The binder covered a surface of the target, a DUF1491 family protein from Aristophania vespae, where exposed β-strands lie between two helices. The starting design was a 94-residue minibinder. All structures and binding effects described here were inferred by computation, and none was observed experimentally.

Target sequence: MAYGLKAGLWVRATLRRFNQNGDSALIVKKGDENAGVIFILLTDQQQRSAILQETGHVWRRHNFEADSAHAYAEKIDSFFKKQIRFDPDLWIIEISVKNIDHPLETLLDTRKLAE

Starting binder sequence: MDEERAREVAKSISEVLGEALKDKNSPFKGLYYDPKEKEFIIVTKNFARRGLPPISLSLEELKDSVEVMLAGFDEETREELRKLLEELEKAFKA

The predicted pose of the binder on its target:
Amino acid sequence: MAYGLKAGLWVRATLRRFNQNGDSALIVKKGDENAGVIFILLTDQQQRSAILQETGHVWRRHNFEADSAHAYAEKIDSFFKKQIRFDPDLWIIEISVKNIDHPLETLLDTRKLAE
Amino acid sequence: MDEERAREVAKSISEVLGEALKDKNSPFKGLYYDPKEKEFIIVTKNFARRGLPPISLSLEELKDSVEVMLAGFDEETREELRKLLEELEKAFKA
């Protein structure tokens, strides 16, 4: 399985596009420029959060149930602390969206080529 | 390195970013200079509250992070931030 783009290039192009469209998008943690796995933290206007994880051919969505922005932040922190322990070369980017229930991952390309 | 100038410029960048992002539902809370590590810290709502070590950025990593944000800003704000990044680099090399 091969990557179509290096991780750093994909991240910068993608965040530039979101910012151009009026969404707030920023890098929270740099990972390996070539092959670092990309995680996208989504936050919506209701202060809910979800995480998209780059896998082979798709983006895996992780949903959280929480009653407040603080409770979401605790779950997000715990999630990434665990992931970074397994793979310190991962990327974390953060994107503000209107509604996390919209399946943004269906509109994202992946870096990995099919086959 | 002119450390006090670097801290001042980092604060100015933080204020410009904060103002430009206040109406965008941004998770951005601030940018800070860490003089002990000579690195920069971008603080967001999701990472500021937990007592974890902040994710630190080198000068070059900070420049990369700001550059991707510029696409969402008007030309005047972009120019101001680019000038501040140049001033920050000068302070680092002083």
């Amino acid at each position: 399985m091969a990557y179509g783009l290096k991780a750093g290039l994909w991240v910068r192009a993608t965040l530039r596009r979101f910012n151009q469209n009026g969404d707030s998008a920023l890098i929270v943690k740099k990972g390996d420029e070539n092959a670092g796995v990309i995680f996208i933290l989504l936050t919506d206007q209701q202060q809910r959060s979800a995480i998209l994880q780059e896998t082979g051919h798709v983006w895996r969505r992780h949903n959280f149930e929480a009653d407040s922005a603080h409770a979401y932040a605790e779950k997000i922190d715990s999630f990434f602390k665990k992931q970074i322990r397994f793979d310190p070369d991962l990327w974390i980017i953060e994107i503000s969206v209107k509604n996390i229930d919209h399946p943004l991952e269906t509109l994202l390309d992946t870096r990995k080529l099919a086959e | 390195m002119d450390e006090e100038r670097a801290r001042e410029v980092a604060k100015s960048i933080s204020e410009v970013l904060g103002e430009a992002l206040k109406d965008k539902n941004s998770p951005f809370k601030g940018l800070y200079y860490d003089p002990k590590e000579k690195e920069f810290i971008i603080v967001t709502k999701n990472f500021a509250r937990r007592g974890l070590p902040p994710i630190s950025l080198s000068l070059e990593e900070l420049k990369d992070s700001v550059e991707v944000m510029l696409a969402g800003f008007d030309e005047e704000t972009r120019e101001e931030l680019r000038k501040l990044l140049e001033e920050l680099e000068k302070a680092f090399k002083a």

Each mutant was made from, and compared with, the best design up to that point, called the template. All edits were in the binder.

## Mutant 1

Following S26→V, N46→K, D64→K and A71→H, predicted binding was greatly reduced. No reliable pose emerged. In the template, S26 had hydrogen-bonded to target S24, N46 to target T43 and E94, and D64 had formed a salt bridge with target K30, while A71 lay against target R16 and Q20. Lost polar pairings may have contributed, but no edit could be singled out.

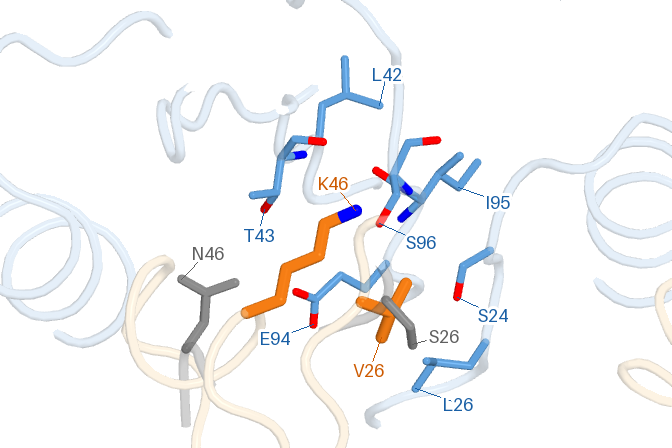
N46→K and S26→V overlaid on the template pose near target S24, L26, T43 and E94, with old side chains gray, new ones orange and target residues blue. These views use one predicted model apiece and draw its polar contacts as dashes; the text follows the consensus of the predictions, so the two can differ.

## Mutant 2

When P54→A was introduced, the computed verdict for binding was improvement. Neither residue made a lasting target contact from this loop, but binder F47 gained packing against target I76. Removing proline's backbone constraint may have let the loop settle better. A54 was carried forward.

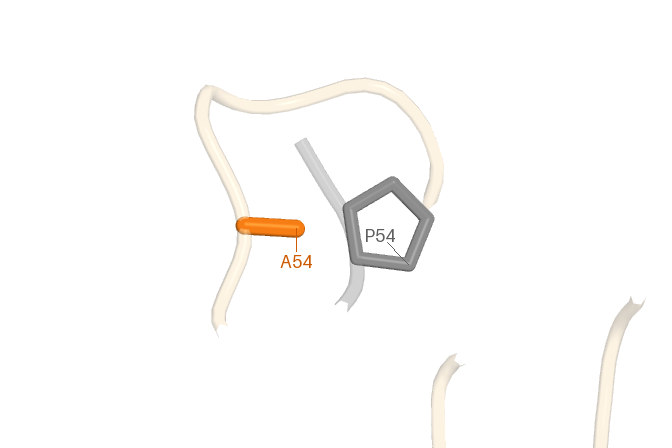
P54→A, with no target residue near enough to draw.

## Mutant 3

With I42→V, the binder was predicted to bind less avidly. I42, in the second strand, had grazed target L26 and I27, whereas valine reached only L26. Binder T44 lost its hydrogen bond and packing with target E94, and binder I55 left target V28, suggesting that the larger side chain helped position its neighbors.

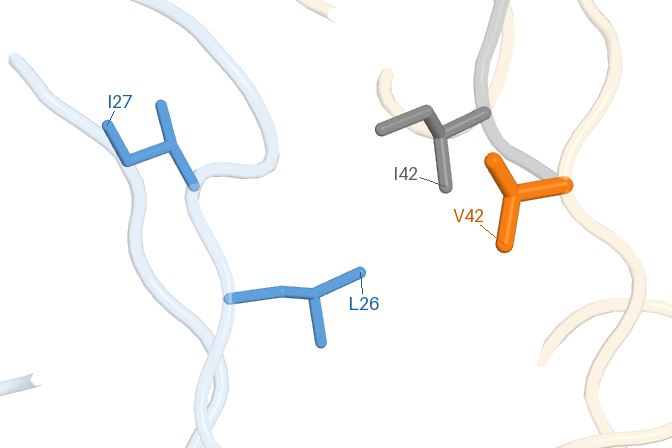
I42→V beside target L26 and I27.

## Mutant 4

Following L21→Y, predicted binding was enhanced. Both side chains, in the first helix, only brushed target S24, so the contacts did not explain the gain. Y21 joined the template.

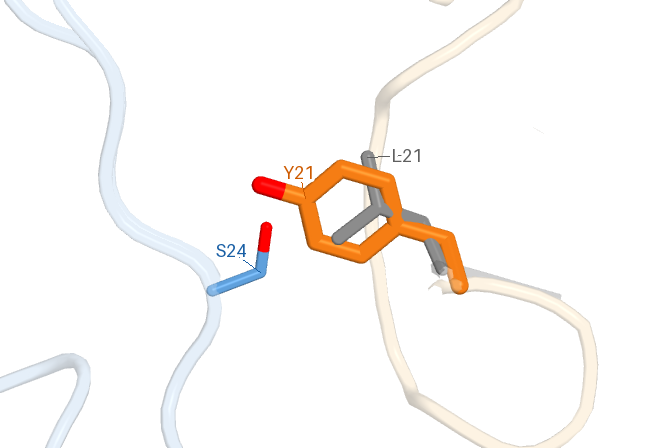
L21→Y beside target S24.

## Mutant 5

When N46→L was introduced, the modelled result was impaired binding. The loop asparagine had packed against target L41 and hydrogen-bonded to target T43, S49 and E94. Leucine kept L41 and reached target A73 but could form none of those bonds. Binder T44 also lost hold of target E94. In this template, the added nonpolar contact apparently did not repay the polar losses.

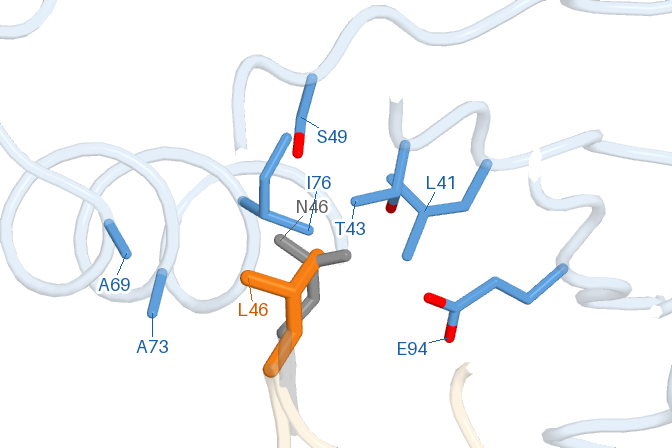
N46→L among target L41, T43, S49, A73 and E94.

## Mutant 6

With N25→W, N46→L, A71→L and G72→Q, the binder was expected to bind far less avidly. It could not be placed with confidence. N25 had hydrogen-bonded to target S96 and V97, A71 had rested against target R16 and Q20, and G72 had skimmed target N19. Larger residues there may have crowded the interface, on top of the bonds forfeited at position 46.

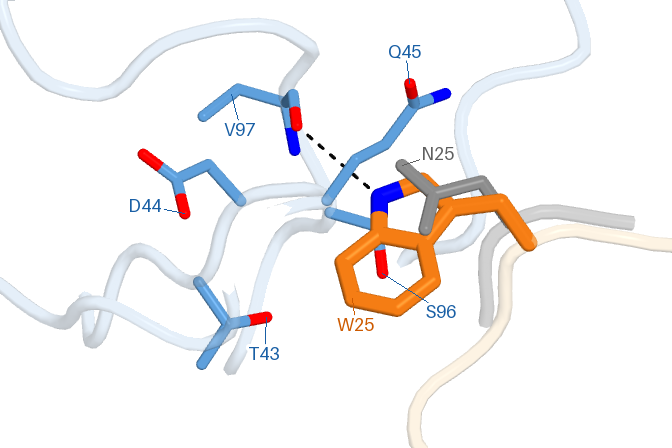
N25→W near target Q45, S96 and V97.

## Mutant 7

Following A54→P, predicted binding was reduced. Restoring proline removed a marginal contact with target K29, and binder S26 lost its hydrogen bond to target S24, although binder F28 gained packing on target L26. The result agreed with mutant 2, and A54 stayed.

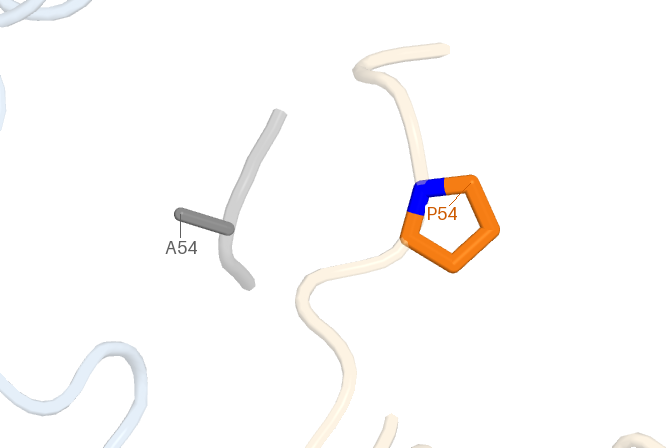
A54→P, with the template overlaid on the new pose and no target residue near enough to draw.

## Mutant 8

When T44→M was introduced, the computed verdict was severe impairment. Threonine, in the second strand, had packed against and hydrogen-bonded to target E94, whereas methionine lay against target L26. Binder N46 lost its bond to target T43, and binder F47 left target I76 and F80. The longer side chain probably displaced the adjoining loop.

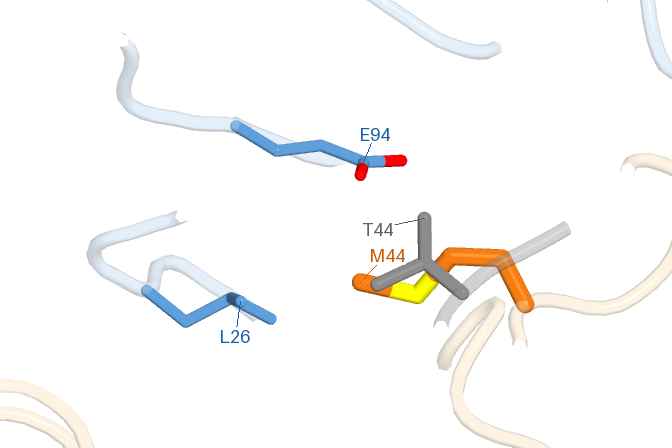
T44→M beside target L26 and E94.

## Mutant 9

With N46→L, L52→M, S65→N and F92→A, the binder was predicted to bind more avidly. L46 again traded hydrogen bonds for packing on target A73, keeping L41. Loop residue M52 touched target A73 and D77, where leucine had touched D77 and K81. In the second helix, N65 kept serine's hydrogen bond to the backbone of target I27 and added packing against that residue. Position 92, in the third helix, had no lasting target contact either way.

Elsewhere, binder P53 met target D77 and binder D64 formed a salt bridge with target R12, while binder T44 released target E94. Because N46→L alone had been unfavorable, its companions presumably offset its cost or changed its setting. All four edits were carried forward.

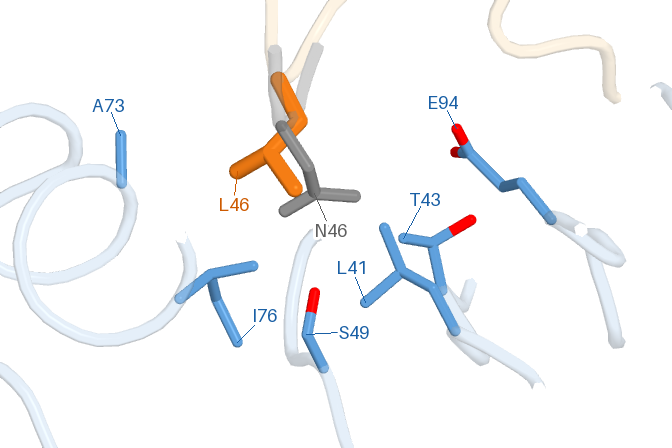
N46→L among target L41, T43, A73, I76 and E94.

## Mutant 10

Following G30→H, predicted binding was enhanced. Neither residue at this first-strand position held a target contact. However, binder N25 gained a hydrogen bond to the backbone of target V97 and binder P27 packed against target S24 and L26, while binder F47 left target L41. Replacing the flexible glycine may have steadied the preceding loop. H30 was retained.

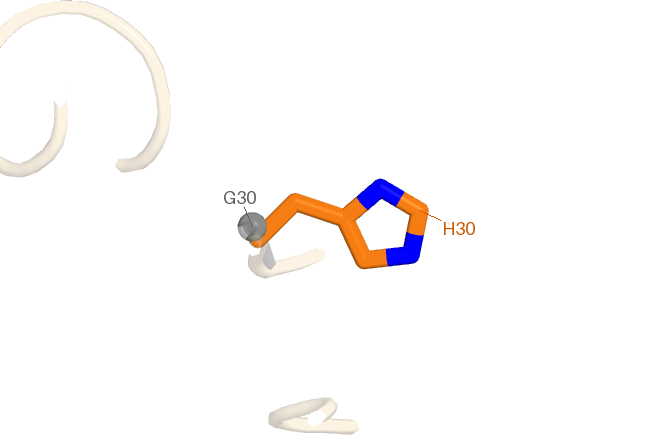
G30→H, with no target residue near enough to draw.

## Mutant 11

When L46→T was introduced, the modelled verdict for binding was impairment. Leucine had packed against target L41, A73 and I76. Threonine kept L41 and hydrogen-bonded to target E94, but no longer reached the helix residues. Binder F47 also left target A73, gaining target V28 and L41. In this template, nonpolar reach seemed worth more than a recovered hydrogen bond.

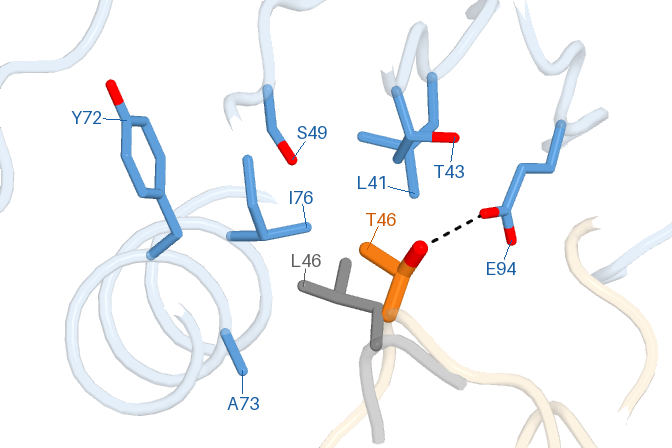
L46→T among target L41, A73, I76 and E94.

## Mutant 12

With S26→R, L46→D, E61→F and M69→Y, the binder was expected to bind much less avidly. No dependable pose was obtained. S26 had grazed target S24 and S96, E61 had packed on target K30, and M69 on target L26. Aspartate at 46 would have put a negative charge in a hydrophobic patch near target E94, a plausible liability that was not isolated from the three bulkier replacements.

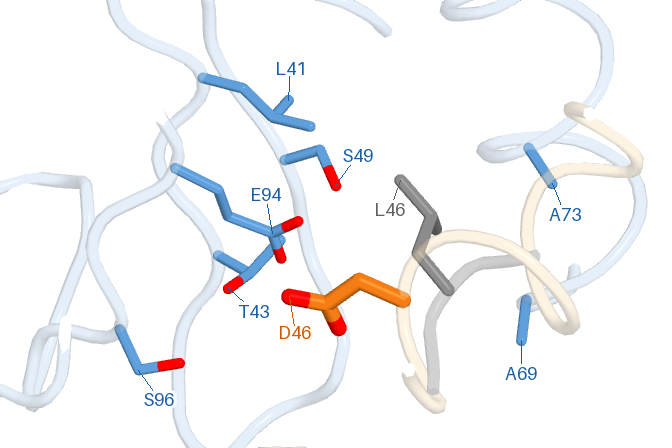
L46→D overlaid on the template pose near target L41, A73 and E94.

## Mutant 13

Following K24→N, predicted binding was sharply reduced. The loop lysine had only skimmed target S24, and asparagine made no persistent contact. Binder N25 lost its bond to the backbone of target V97, while binder S26 gained one to target S24. The loop may have shifted, although these small changes hardly explained so large an effect.

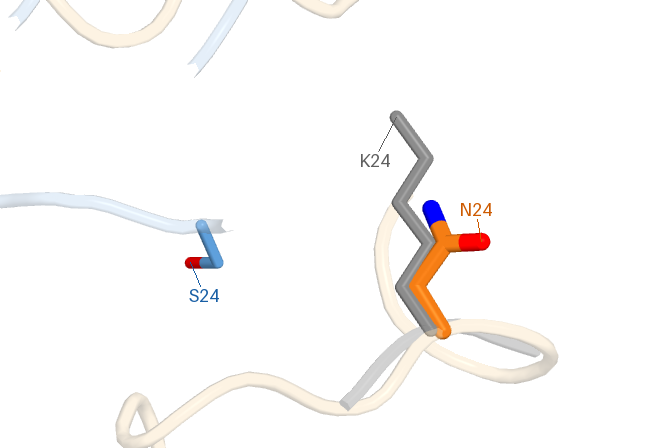
K24→N beside target S24.

## Mutant 14

When M69→F was introduced, the computed outcome was a large impairment. Both residues packed against target L26 from the second helix, and binder P27 lost contact with target S96. The contacts revealed little more, but a rigid ring may have fitted this site less well than flexible methionine.

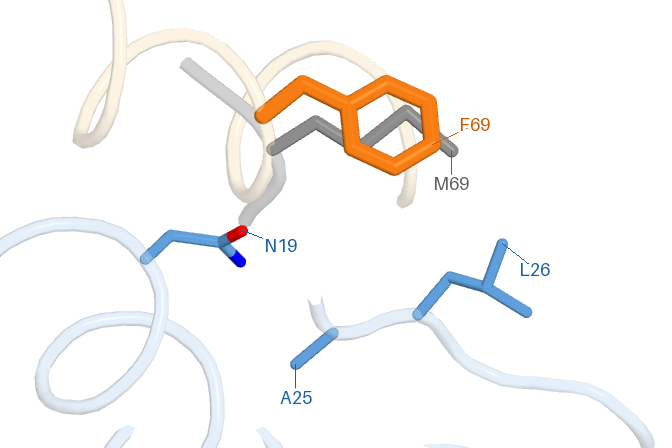
M69→F near target N19, A25 and L26.

## Mutant 15

With N25→D, I55→Y, V68→Y and A71→Q, the binder was predicted to bind far less avidly. D25 hydrogen-bonded to target S24 and Q45 in place of V97. Y55, in the third strand, kept target V28 and added K29 and I84. Y68 retained valine's contacts with target R12, L15, R16 and N19, while Q71 only grazed target R16 and Q20, against which alanine had packed.

Binder R50 gained a salt bridge to target E74, but binder P27, F47 and R49 left target S96, A73 and H70, respectively. The added bulk may have disturbed the overall fit, although the edits were not separated.

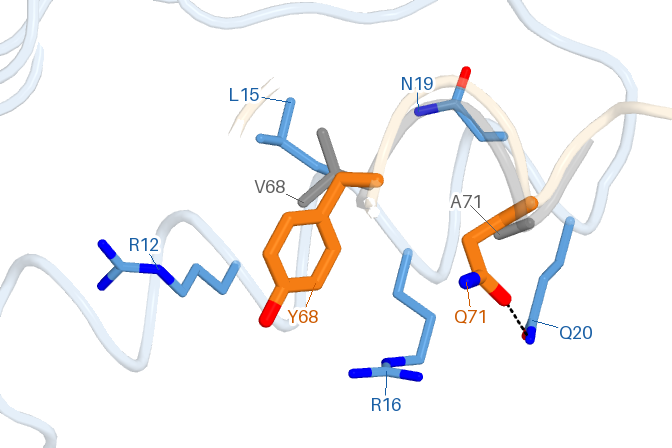
V68→Y and A71→Q against target R12, L15, R16, N19 and Q20.

## Mutant 16

Following D64→E, predicted binding was essentially unaltered. Aspartate, in the second helix, had by now only a marginal contact with target R12. The longer glutamate packed on target R12 and I27 and formed salt bridges with R12 and K30, but also approached the like charge of target E33. Repulsion may have cancelled the gain. The template kept D64.

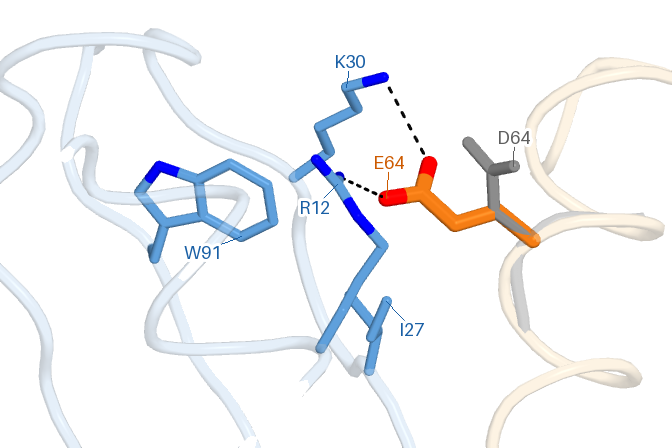
D64→E near target R12, I27 and K30.

## Mutant 17

When N65→S was introduced, the modelled verdict was severe impairment. Asparagine had packed against target I27 and hydrogen-bonded to its backbone, whereas serine scarcely reached it. Binder N25 also lost its bond to target V97, although binder D64 gained a salt bridge with target K30. This reversion isolated one edit from mutant 9 and suggested that asparagine's reach to the target strand mattered.

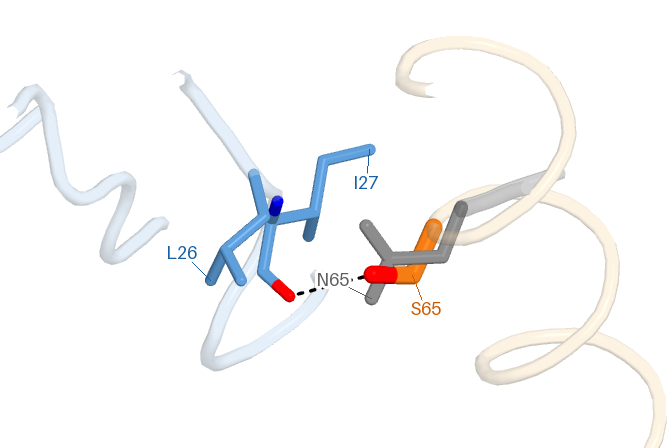
N65→S beside target L26 and I27.

## The final design and the target's preferences

The best design was mutant 10, which carried L21→Y, G30→H, N46→L, L52→M, P54→A, S65→N and F92→A. Its predicted binding was far better than that of the starting design, and its interface was modelled with confidence.

Final binder sequence: MDEERAREVAKSISEVLGEAYKDKNSPFKHLYYDPKEKEFIIVTKLFARRGMPAISLSLEELKDNVEVMLAGFDEETREELRKLLEELEKAAKA

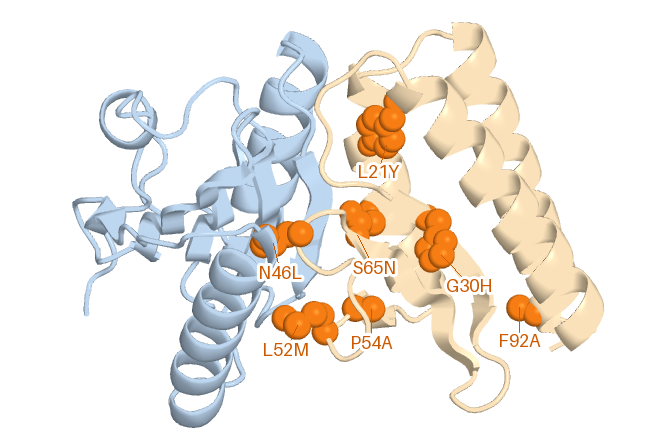
The final complex, with the target pale blue, the binder pale orange and side chains that differ from the start shown as orange spheres.

Along the target's strands, the predictions favored binder N65 bonding to the backbone of I27, flexible M69 on L26, and I42 and T44 as apparent supports. On the hydrophobic patch of target L41, A73 and I76, they favored binder L46 over threonine, with F47 and M52 alongside, although leucine displaced asparagine only in company with other edits.

Compact binder V68 and A71 covered the target helix from R12 to Q20, and binder I55 covered target V28, though none was varied alone. Binder N25 and P27 held the edge around target S96 and V97. With little or no direct contact, binder Y21, K24, H30 and A54 were also preferred.

The predictions disfavored shortening binder residues 42 or 65, methionine at 44, phenylalanine at 69, proline at 54, and combinations of bulky or newly charged residues at the interface. Extra salt bridges from position 64 brought no predicted gain.